The starting design is a nanobody modelled against an acyl carrier protein from Streptomyces. It lies against a helical face of the target and a neighboring loop, using all three CDRs and part of its framework.

Target: MEDVELVVRTVLADVLGNGVDAADIHRDRDMEDYGLDSLKGVSLLLGIEDALGVELRPELLETRPCTVRTVCEHLQSLPSRGT

Starting design: QVQLVESGGGLVQAGGSLRLSCAASGFTFSSGVIAWYRQAPGKEREWVAAIRLSDGRTRYADSVKGRFTISRDNAKNTVYLQMNSLKPEDTAVYYCNVLYRDSSGKLKHYWGQGTQVTVSA

Backbone model:
């Protein structure tokens, strides 16, 4: 089965760049503290959607704090994730 | 090497239409996302529309929904943005972007050079 948190961490690290290690991202830290801005946020959302074959609501990135935990919780709430 | 070339920009009166093209080379339209962004003078670049290459699903920013349509032609490795009912606030440089995962699993971004769209009142 897919590891949702690993996907989110990997996409986020790739989007952030600058040598950010997916394993070093704190689950409850606001992604803005790592330098996520509105443009990178779109890349994160589109990248997760592509990786998991899902559709995400843009409001996910407007919630504060926006964290690995909150994104994963949203993904786990999706009705058709595992079909 | 991945390359994106935008074309189709120009000057048009309000209410008019334009079709932008984004010709891609160096990768195959099998997975990833192609998106259009725009940047008006003095403003930050903003997302406009996207198409997921695996299944062709599309997404639009609220400001363009119902007026713009993103589509693709896999045989030509080209993505289009049909812009109808253009307004002066649509004036911007439009950029094509591809987001895809390479053979090592690393997510890559590539940007085109941009094409100017100017909508006169």
């Amino acid at each position: 089965m897919e590891d949702v948190e690993l996907v989110v961490r990997t996409v986020l690290a790739d989007v952030l760049g600058n040598g950010v290690d997916a394993a070093d991202i704190h689950r409850d830290r606001d992604m803005e503290d790592y330098g996520l801005d509105s443009l990178k946020g779109v890349s994160l959302l589109l990248g997760i959607e592509d990786a998991l074959g899902v559709e995400l609501r843009p409001e996910l990135l407007e919630t504060r704090p926006c964290t690995v935990r909150t994104v994963c919780e949203h993904l786990q709430s999706l009705p058709s994730r595992g079909t | 090497q991945v390359q994106l070339v935008e074309s189709g920009g120009g000057l048009v009166q309000a209410g008019g239409s334009l079709r932008l093209s984004c010709a891609a080379s160096g990768f195959t339209f099998s997975s990833g996302v192609i998106a259009w962004y725009r940047q008006a003078p003095g403003k930050e670049r903003e997302w406009v529309a996207a198409i997921r290459l695996s299944d062709g699903r599309t997404r639009y920013a609220d400001s363009v929904k119902g007026r713009f349509t993103i589509s693709r032609d896999n045989a030509k490795n080209t993505v289009y943005l049909q812009m109808n009912s253009l307004k002066p606030e649509d004036t911007a440089v439009y950029y094509c972007n591809v987001l895809y995962r390479d053979s090592s699993g690393k997510l890559k971004h590539y940007w085109g050079q941009g094409t100017q769209v100017t909508v006169s009142a």

Numbering runs sequentially along each chain, without an antibody scheme. The binder's Tyr37, Trp47, Val33, Ala50 and Leu99 cover a hydrophobic strip formed by target Leu39, Val42 and Leu46. Around it, Gly32 of CDR1 meets target Asp50, three CDR2 arginines reach target Glu49 and the loop beyond it, and Lys106 and Leu107 of CDR3 engage target Asp14.

All structures and effects on binding here are computed judgments of a predicted interface, and none is measured. Each candidate is compared with the parent sequence, the best design up to that point.

The first candidate changes serine 31 to threonine, valine 33 to arginine and leucine 107 to proline, and is predicted to be very harmful. The model cannot place it reliably on the target. Arginine puts a long, charged chain where valine rested on target Leu46 and Asp50, and proline lacks the backbone NH that may support the hydrogen bond to target Asp14. Either could be responsible, and the parent sequence stands.

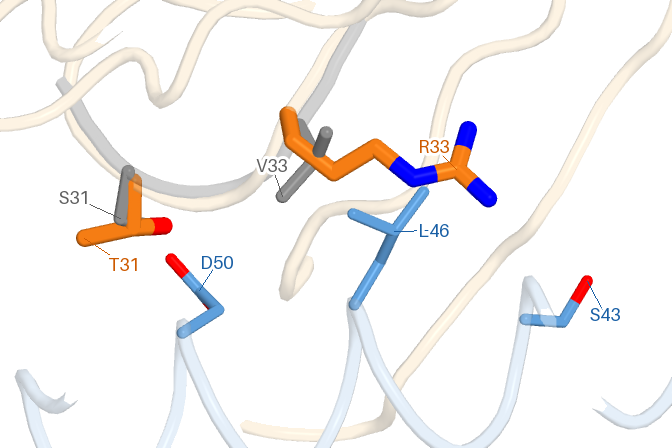
Valine 33 to arginine and serine 31 to threonine, laid onto the parent's pose near target Ser43, Leu46 and Asp50, with old side chains gray, new ones orange and target residues blue. Dashes in these pictures mark polar contacts in a single prediction; a bond that most other predictions lack is treated as absent in the text.

Glycine 32 to histidine, valine 33 to phenylalanine and arginine 52 to methionine together are far inferior by the score. No dependable pose emerges. Two small CDR1 residues become rings, while methionine cannot reproduce the arginine's hydrogen bonds to the backbone of target Glu49 and Val54. These possible costs cannot be separated here.

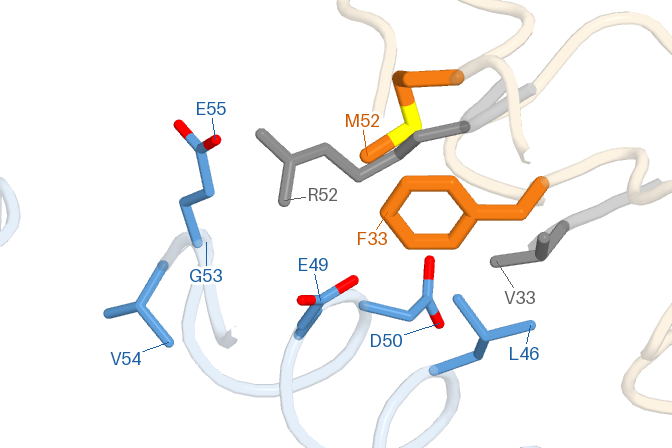
Valine 33 to phenylalanine and arginine 52 to methionine, near target Leu46, Glu49, Asp50 and Val54.

Changing histidine 109 to tyrosine is predicted to be harmful. This CDR3 histidine only grazes target Val15, yet its replacement leaves the docking uncertain. The larger ring may be hard to accommodate, though so light a contact explains little.

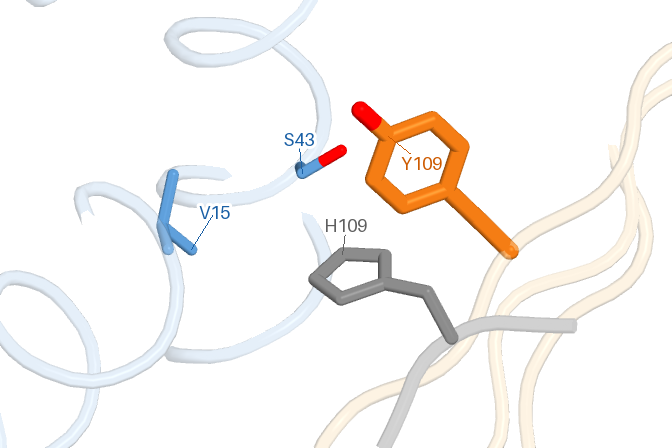
Histidine 109 to tyrosine, near target Val15 and Ser43.

Next, glycine 32 goes to asparagine, with a result far inferior by the score. The parent's glycine hydrogen bonds to target Asp50 through its backbone, and the candidate has no settled binding mode. Glycine permits close approaches and backbone angles that other residues resist, and CDR1 may need that freedom.

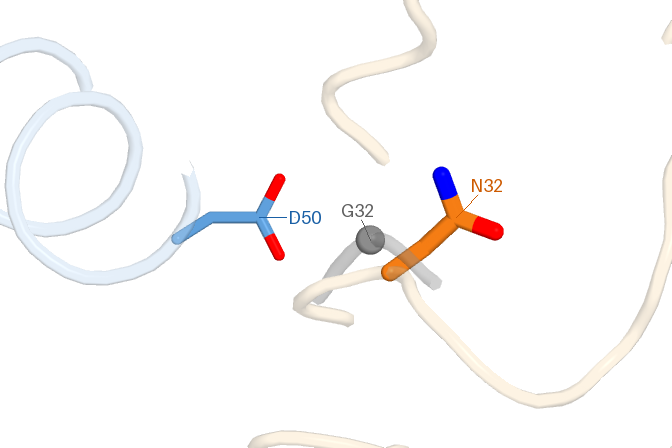
Glycine 32 to asparagine, beside target Asp50.

The combination of arginine 57 to tryptophan, leucine 99 to isoleucine and leucine 107 to phenylalanine is predicted to be strongly harmful. It has no trustworthy pose. Tryptophan cannot keep the CDR2 salt bridge to target Glu55, and the CDR3 edits reshape side chains that rested on target Ser43, Leu46 and Asp14. No one edit can be singled out.

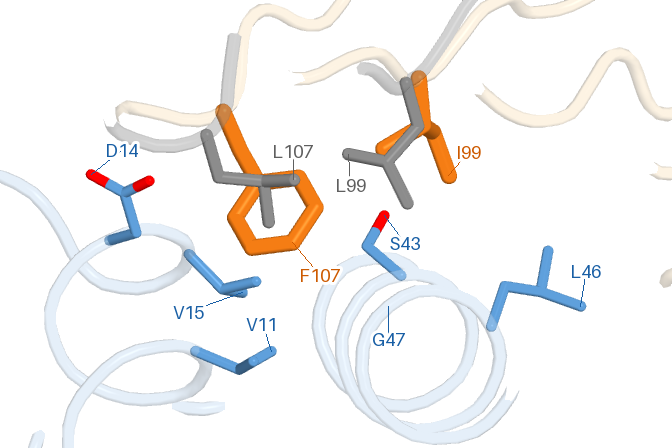
Leucine 107 to phenylalanine and leucine 99 to isoleucine, near target Asp14, Val15, Ser43 and Leu46.

Another candidate takes arginine 57 to lysine, arginine 59 to asparagine and glycine 105 to arginine. By the score it is much inferior, and its placement is unresolved. The parent's Arg59 forms a salt bridge with target Glu49 and a hydrogen bond to the backbone of target Leu56. Short, neutral asparagine is unlikely to do that work, although the edits at 57, beside target Glu55, and 105, near target Asp14, may also contribute.

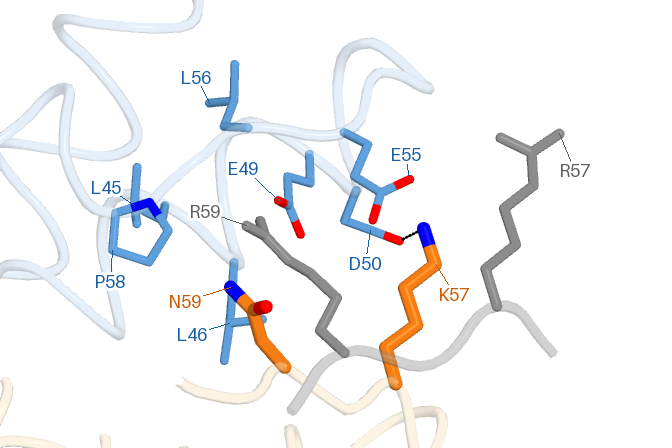
Arginine 59 to asparagine and arginine 57 to lysine, near target Glu49, Glu55, Leu56 and Pro58.

Glycine 32 to histidine, now on its own, is predicted to do great harm. Again no reliable pose forms, so this edit is sufficient to unsettle the modelled complex. Together with the asparagine result, it suggests that a side chain fits poorly where the binder's backbone approaches target Asp50.

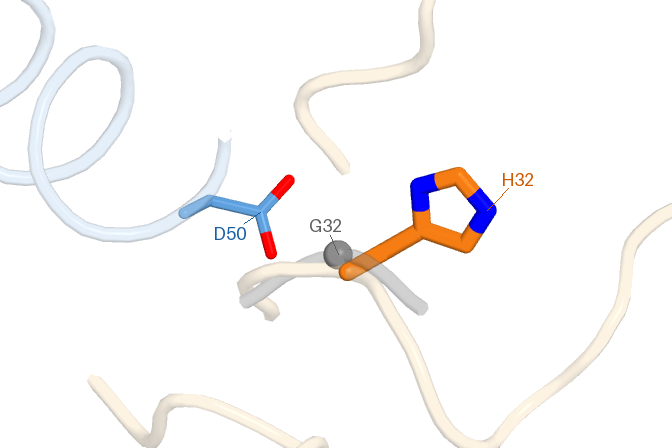
Glycine 32 to histidine, beside target Asp50.

Valine 33 to leucine proves far inferior by the score. Valine sits against target Leu46 and Asp50, whereas the leucine candidate cannot be docked with confidence. Both residues are hydrophobic, so shape is the likelier cause: valine branches next to the backbone, and leucine carries its bulk farther out.

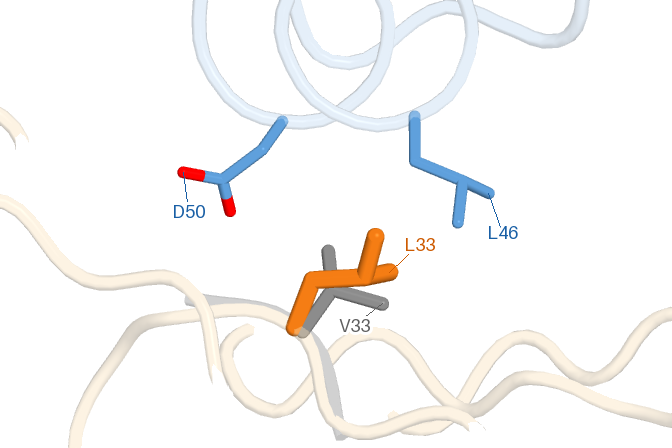
Valine 33 to leucine, laid onto the parent's pose beside target Leu46 and Asp50.

Editing glycine 32 to aspartate, valine 33 to phenylalanine and arginine 101 to glycine is predicted to be very harmful. With no credible pose, the causes remain inferences. Aspartate would bring like charge toward target Asp50, phenylalanine may crowd target Leu46, and CDR3 loses a positive charge that lay loosely near target Asp14. The starting design remains the parent sequence.

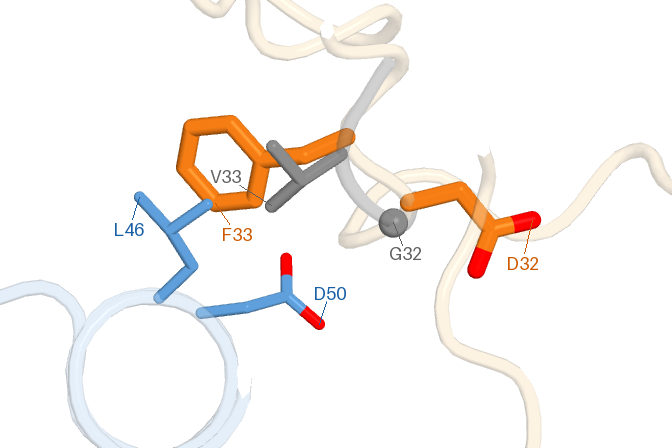
Valine 33 to phenylalanine and glycine 32 to aspartate, laid onto the parent's pose beside target Leu46 and Asp50.

The edit of arginine 52 to histidine is predicted to be helpful. Arginine reached to the backbone of target Glu49 and Val54, while the compact histidine hydrogen bonds to Glu49 and rests against both it and target Asp50. The binder's Arg57 takes over the bond to the Val54 backbone, giving up its salt bridge with target Glu55. The ring appears to fit the helix more closely while a neighbor holds the loop. His52 enters the parent sequence.

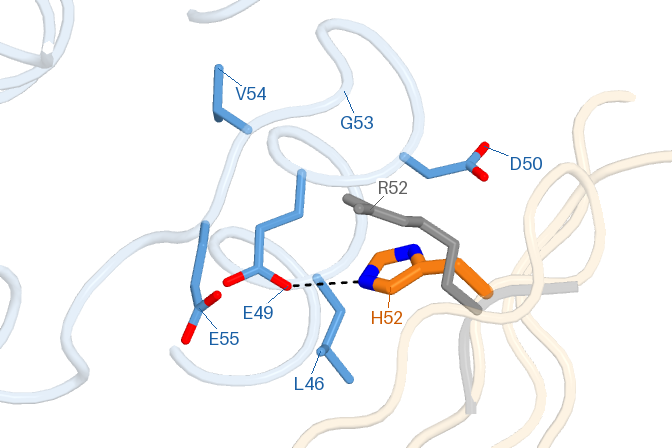
Arginine 52 to histidine, near target Glu49, Asp50, Val54 and Glu55.

Leucine 107 to lysine is inferior by the score. Lysine still lies against target Asp14, but the backbone hydrogen bond disappears, as does the salt bridge from the binder's Lys106. Added packing of binder Arg59 on target Glu49 does not compensate. A positive charge placed beside an acid need not pair with it, and here it may disturb how CDR3 sits.

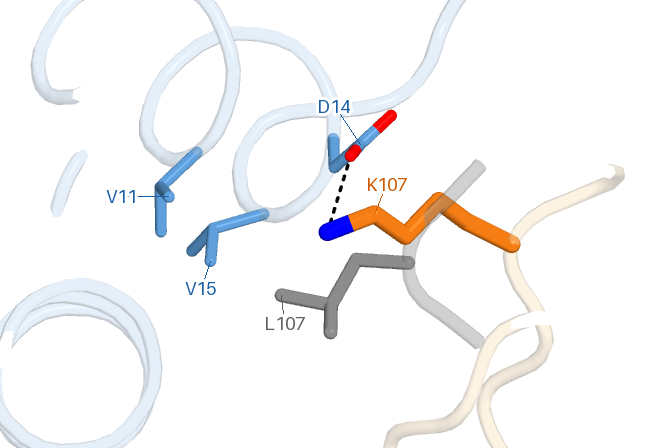
Leucine 107 to lysine, near target Val11, Asp14 and Val15.

Replacing leucine 99 with asparagine is predicted to be harmful. Leucine lies on target Ser43 and Leu46, but asparagine only brushes Ser43, and the binder's Leu107 loses its backbone bond to target Asp14. Nonpolar bulk here probably both covers the hydrophobic strip and steadies CDR3.

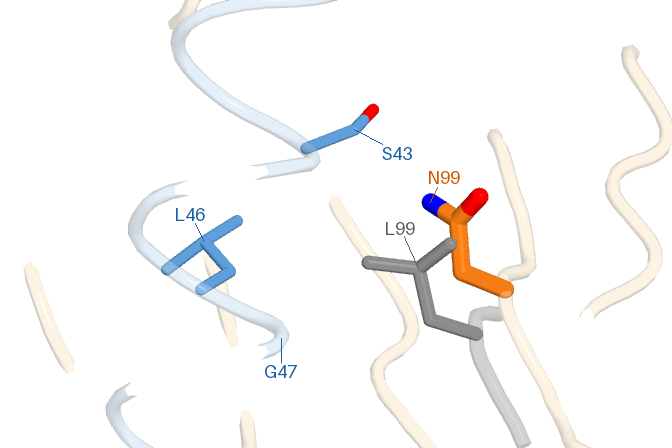
Leucine 99 to asparagine, near target Ser43, Leu46 and Gly47.

With histidine 52 changed to isoleucine, the candidate is greatly inferior by the score. Its position on the target is indeterminate. Histidine and arginine both offer hydrogen bonds at target Glu49, which the isoleucine side chain cannot, so this acidic edge seems to need a polar partner.

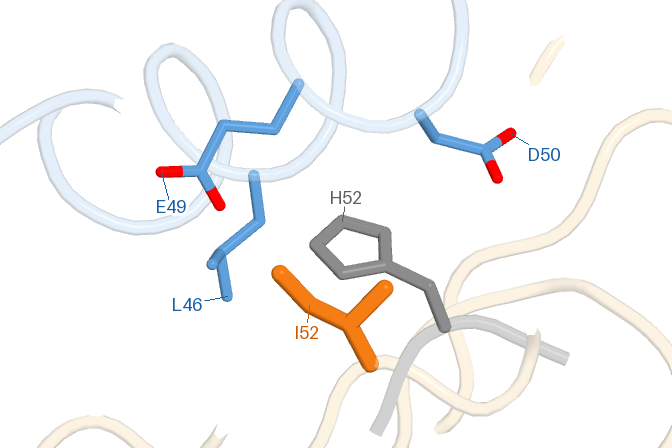
Histidine 52 to isoleucine, near target Leu46, Glu49 and Asp50.

Histidine 109 to asparagine comes out superior by the score. The histidine has no persistent target contact in this parent, whereas asparagine hydrogen bonds to target Ser43. The gain comes even though binder Lys106 loses its salt bridge to target Asp14. A small amide seems to suit the serine hydroxyl better than a histidine or tyrosine ring. Asn109 is carried forward with His52.

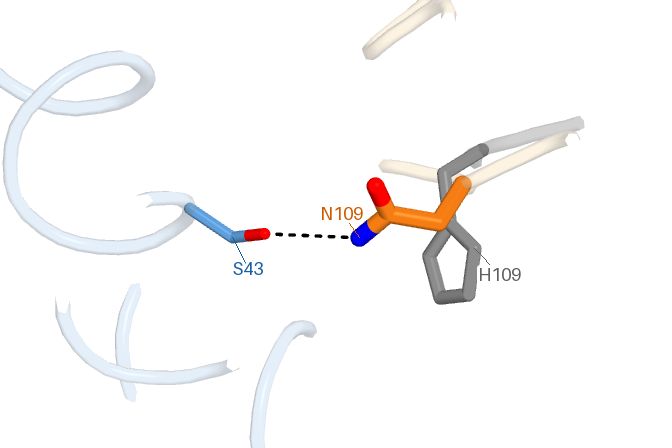
Histidine 109 to asparagine, beside target Ser43.

Serine 31 to threonine, valine 33 to serine and histidine 52 back to arginine are jointly predicted to be harmful. Thr31 skims target Asp50, while Ser33 keeps target Leu46 but loses Asp50. Arg52 resumes its bonds to the target backbone, and binder Arg57 trades target Val54 for Glu55. Binder Gly32 also regains its bond to target Asp50, and Lys106 its bridge to target Asp14. The lost packing at 33 and 52 may outweigh these restored polar contacts, though the edits are not isolated.

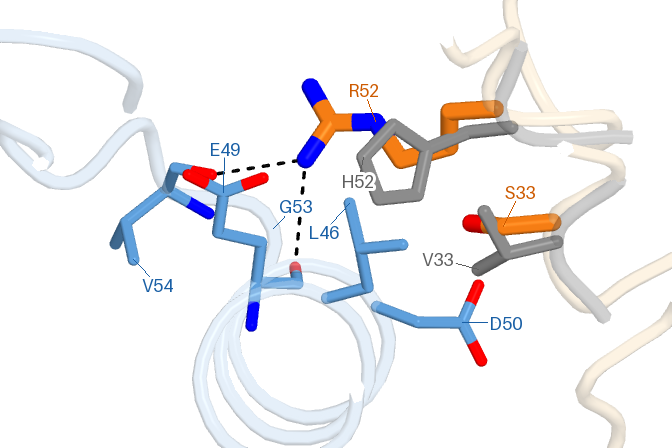
Histidine 52 to arginine and valine 33 to serine, near target Leu46, Glu49, Asp50 and Val54.

Valine 33 to isoleucine is predicted to be harmless, with no clear gain. Isoleucine keeps the contacts with target Leu46 and Asp50, although binder Leu99 slips off Leu46. Unlike leucine, it retains valine's branch next to the backbone, which may be why it is tolerated. The parent sequence keeps valine.

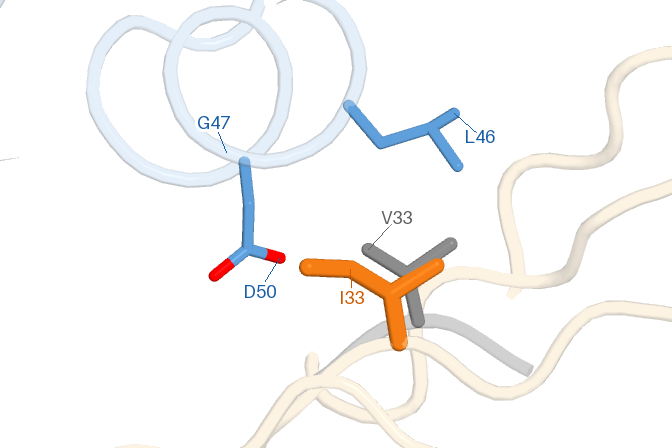
Valine 33 to isoleucine, near target Leu46, Gly47 and Asp50.

The score is about level when serine 31 goes to leucine. Neither side chain keeps a contact with the target, consistent with this CDR1 position lying outside the interface. Binder His52 gains a hydrogen bond to target Asp50 without evident benefit, and the edit is not kept.

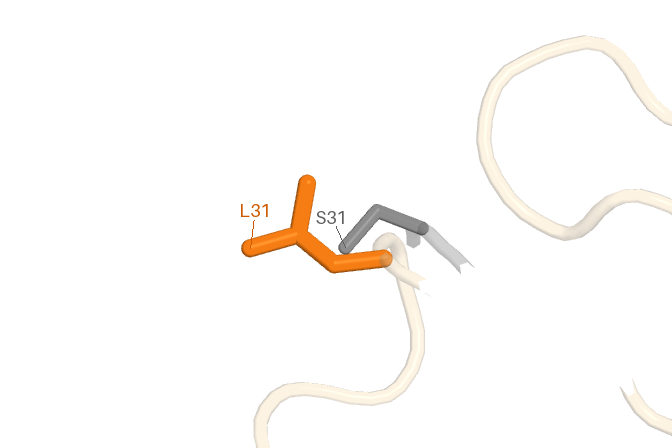
Serine 31 to leucine, with no target residue close enough to be drawn.

Combining serine 31 to leucine, valine 33 to isoleucine and arginine 59 to lysine is predicted to be helpful. Leu31 stays clear of the target, and Ile33 rests on target Leu46 and Asp50. Lys59 preserves the salt bridge to target Glu49 and the bond to the backbone of target Leu56, and adds packing on Glu49 and target Pro58. Binder His52 now touches target Leu46, while binder Tyr37 leaves target Val42. Since the other two edits were neutral singly, lysine is a plausible source of the gain, but it is never tested alone. All three edits are kept.

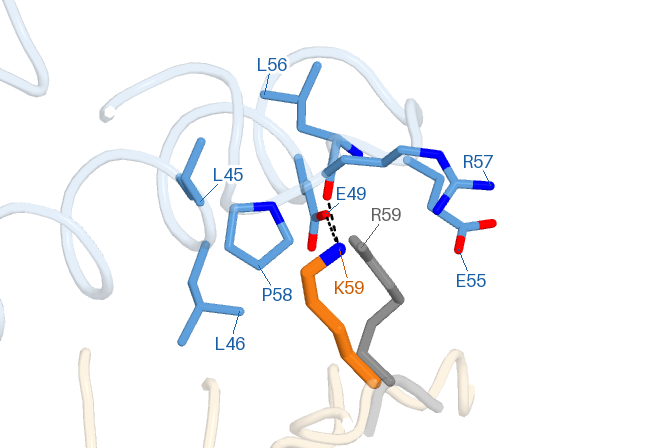
Arginine 59 to lysine, near target Glu49, Leu56 and Pro58.

This candidate is the best overall, carrying Leu31, Ile33, His52, Lys59 and Asn109. It is far superior to the starting design by the score, and its predicted interface is moderately confident.

Final design: QVQLVESGGGLVQAGGSLRLSCAASGFTFSLGIIAWYRQAPGKEREWVAAIHLSDGRTKYADSVKGRFTISRDNAKNTVYLQMNSLKPEDTAVYYCNVLYRDSSGKLKNYWGQGTQVTVSA

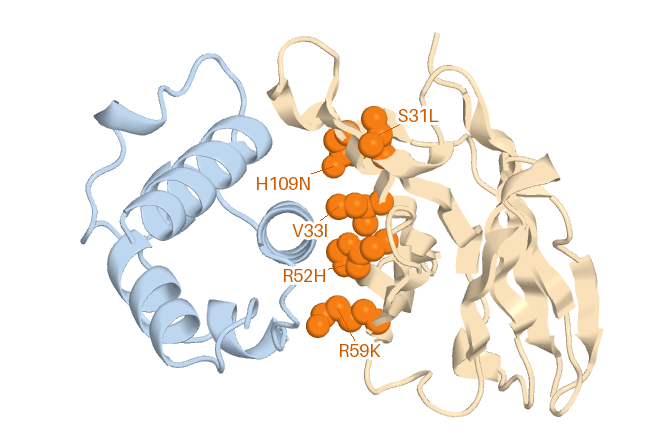
The final complex, with the target pale blue, the binder pale orange and the side chains that differ from the start as orange spheres.

The predictions favor a binder that covers the target's hydrophobic strip with closely fitting side chains. Binder Ile33, Ala50 and Leu99 meet target Leu46, while framework Tyr37, Arg45 and Trp47 cover target Leu39 and Val42. Position 33 does best with valine or isoleucine, and position 99 with leucine. Glycine is preferred at 32, even though its bond to the target is absent from the final model.

Around that strip, the predictions favor polar groups of the right reach. Histidine at binder position 52 and a long, positive side chain at 59 engage target Glu49, and binder Arg57 holds the target backbone at Glu49 and Val54. In CDR3, a small amide at 109 suits target Ser43, while Arg101 and the Leu107 backbone hold target Asp14. Binder Asp62 remains close to the like-charged target Glu59, a possible liability that is untested.

The modelled results argue against adding a side chain at binder position 32, and against leucine at 33, isoleucine at 52, asparagine at 99, lysine at 107 and tyrosine at 109. Although the target surface is acidic, fit appears to count for more than added positive charge.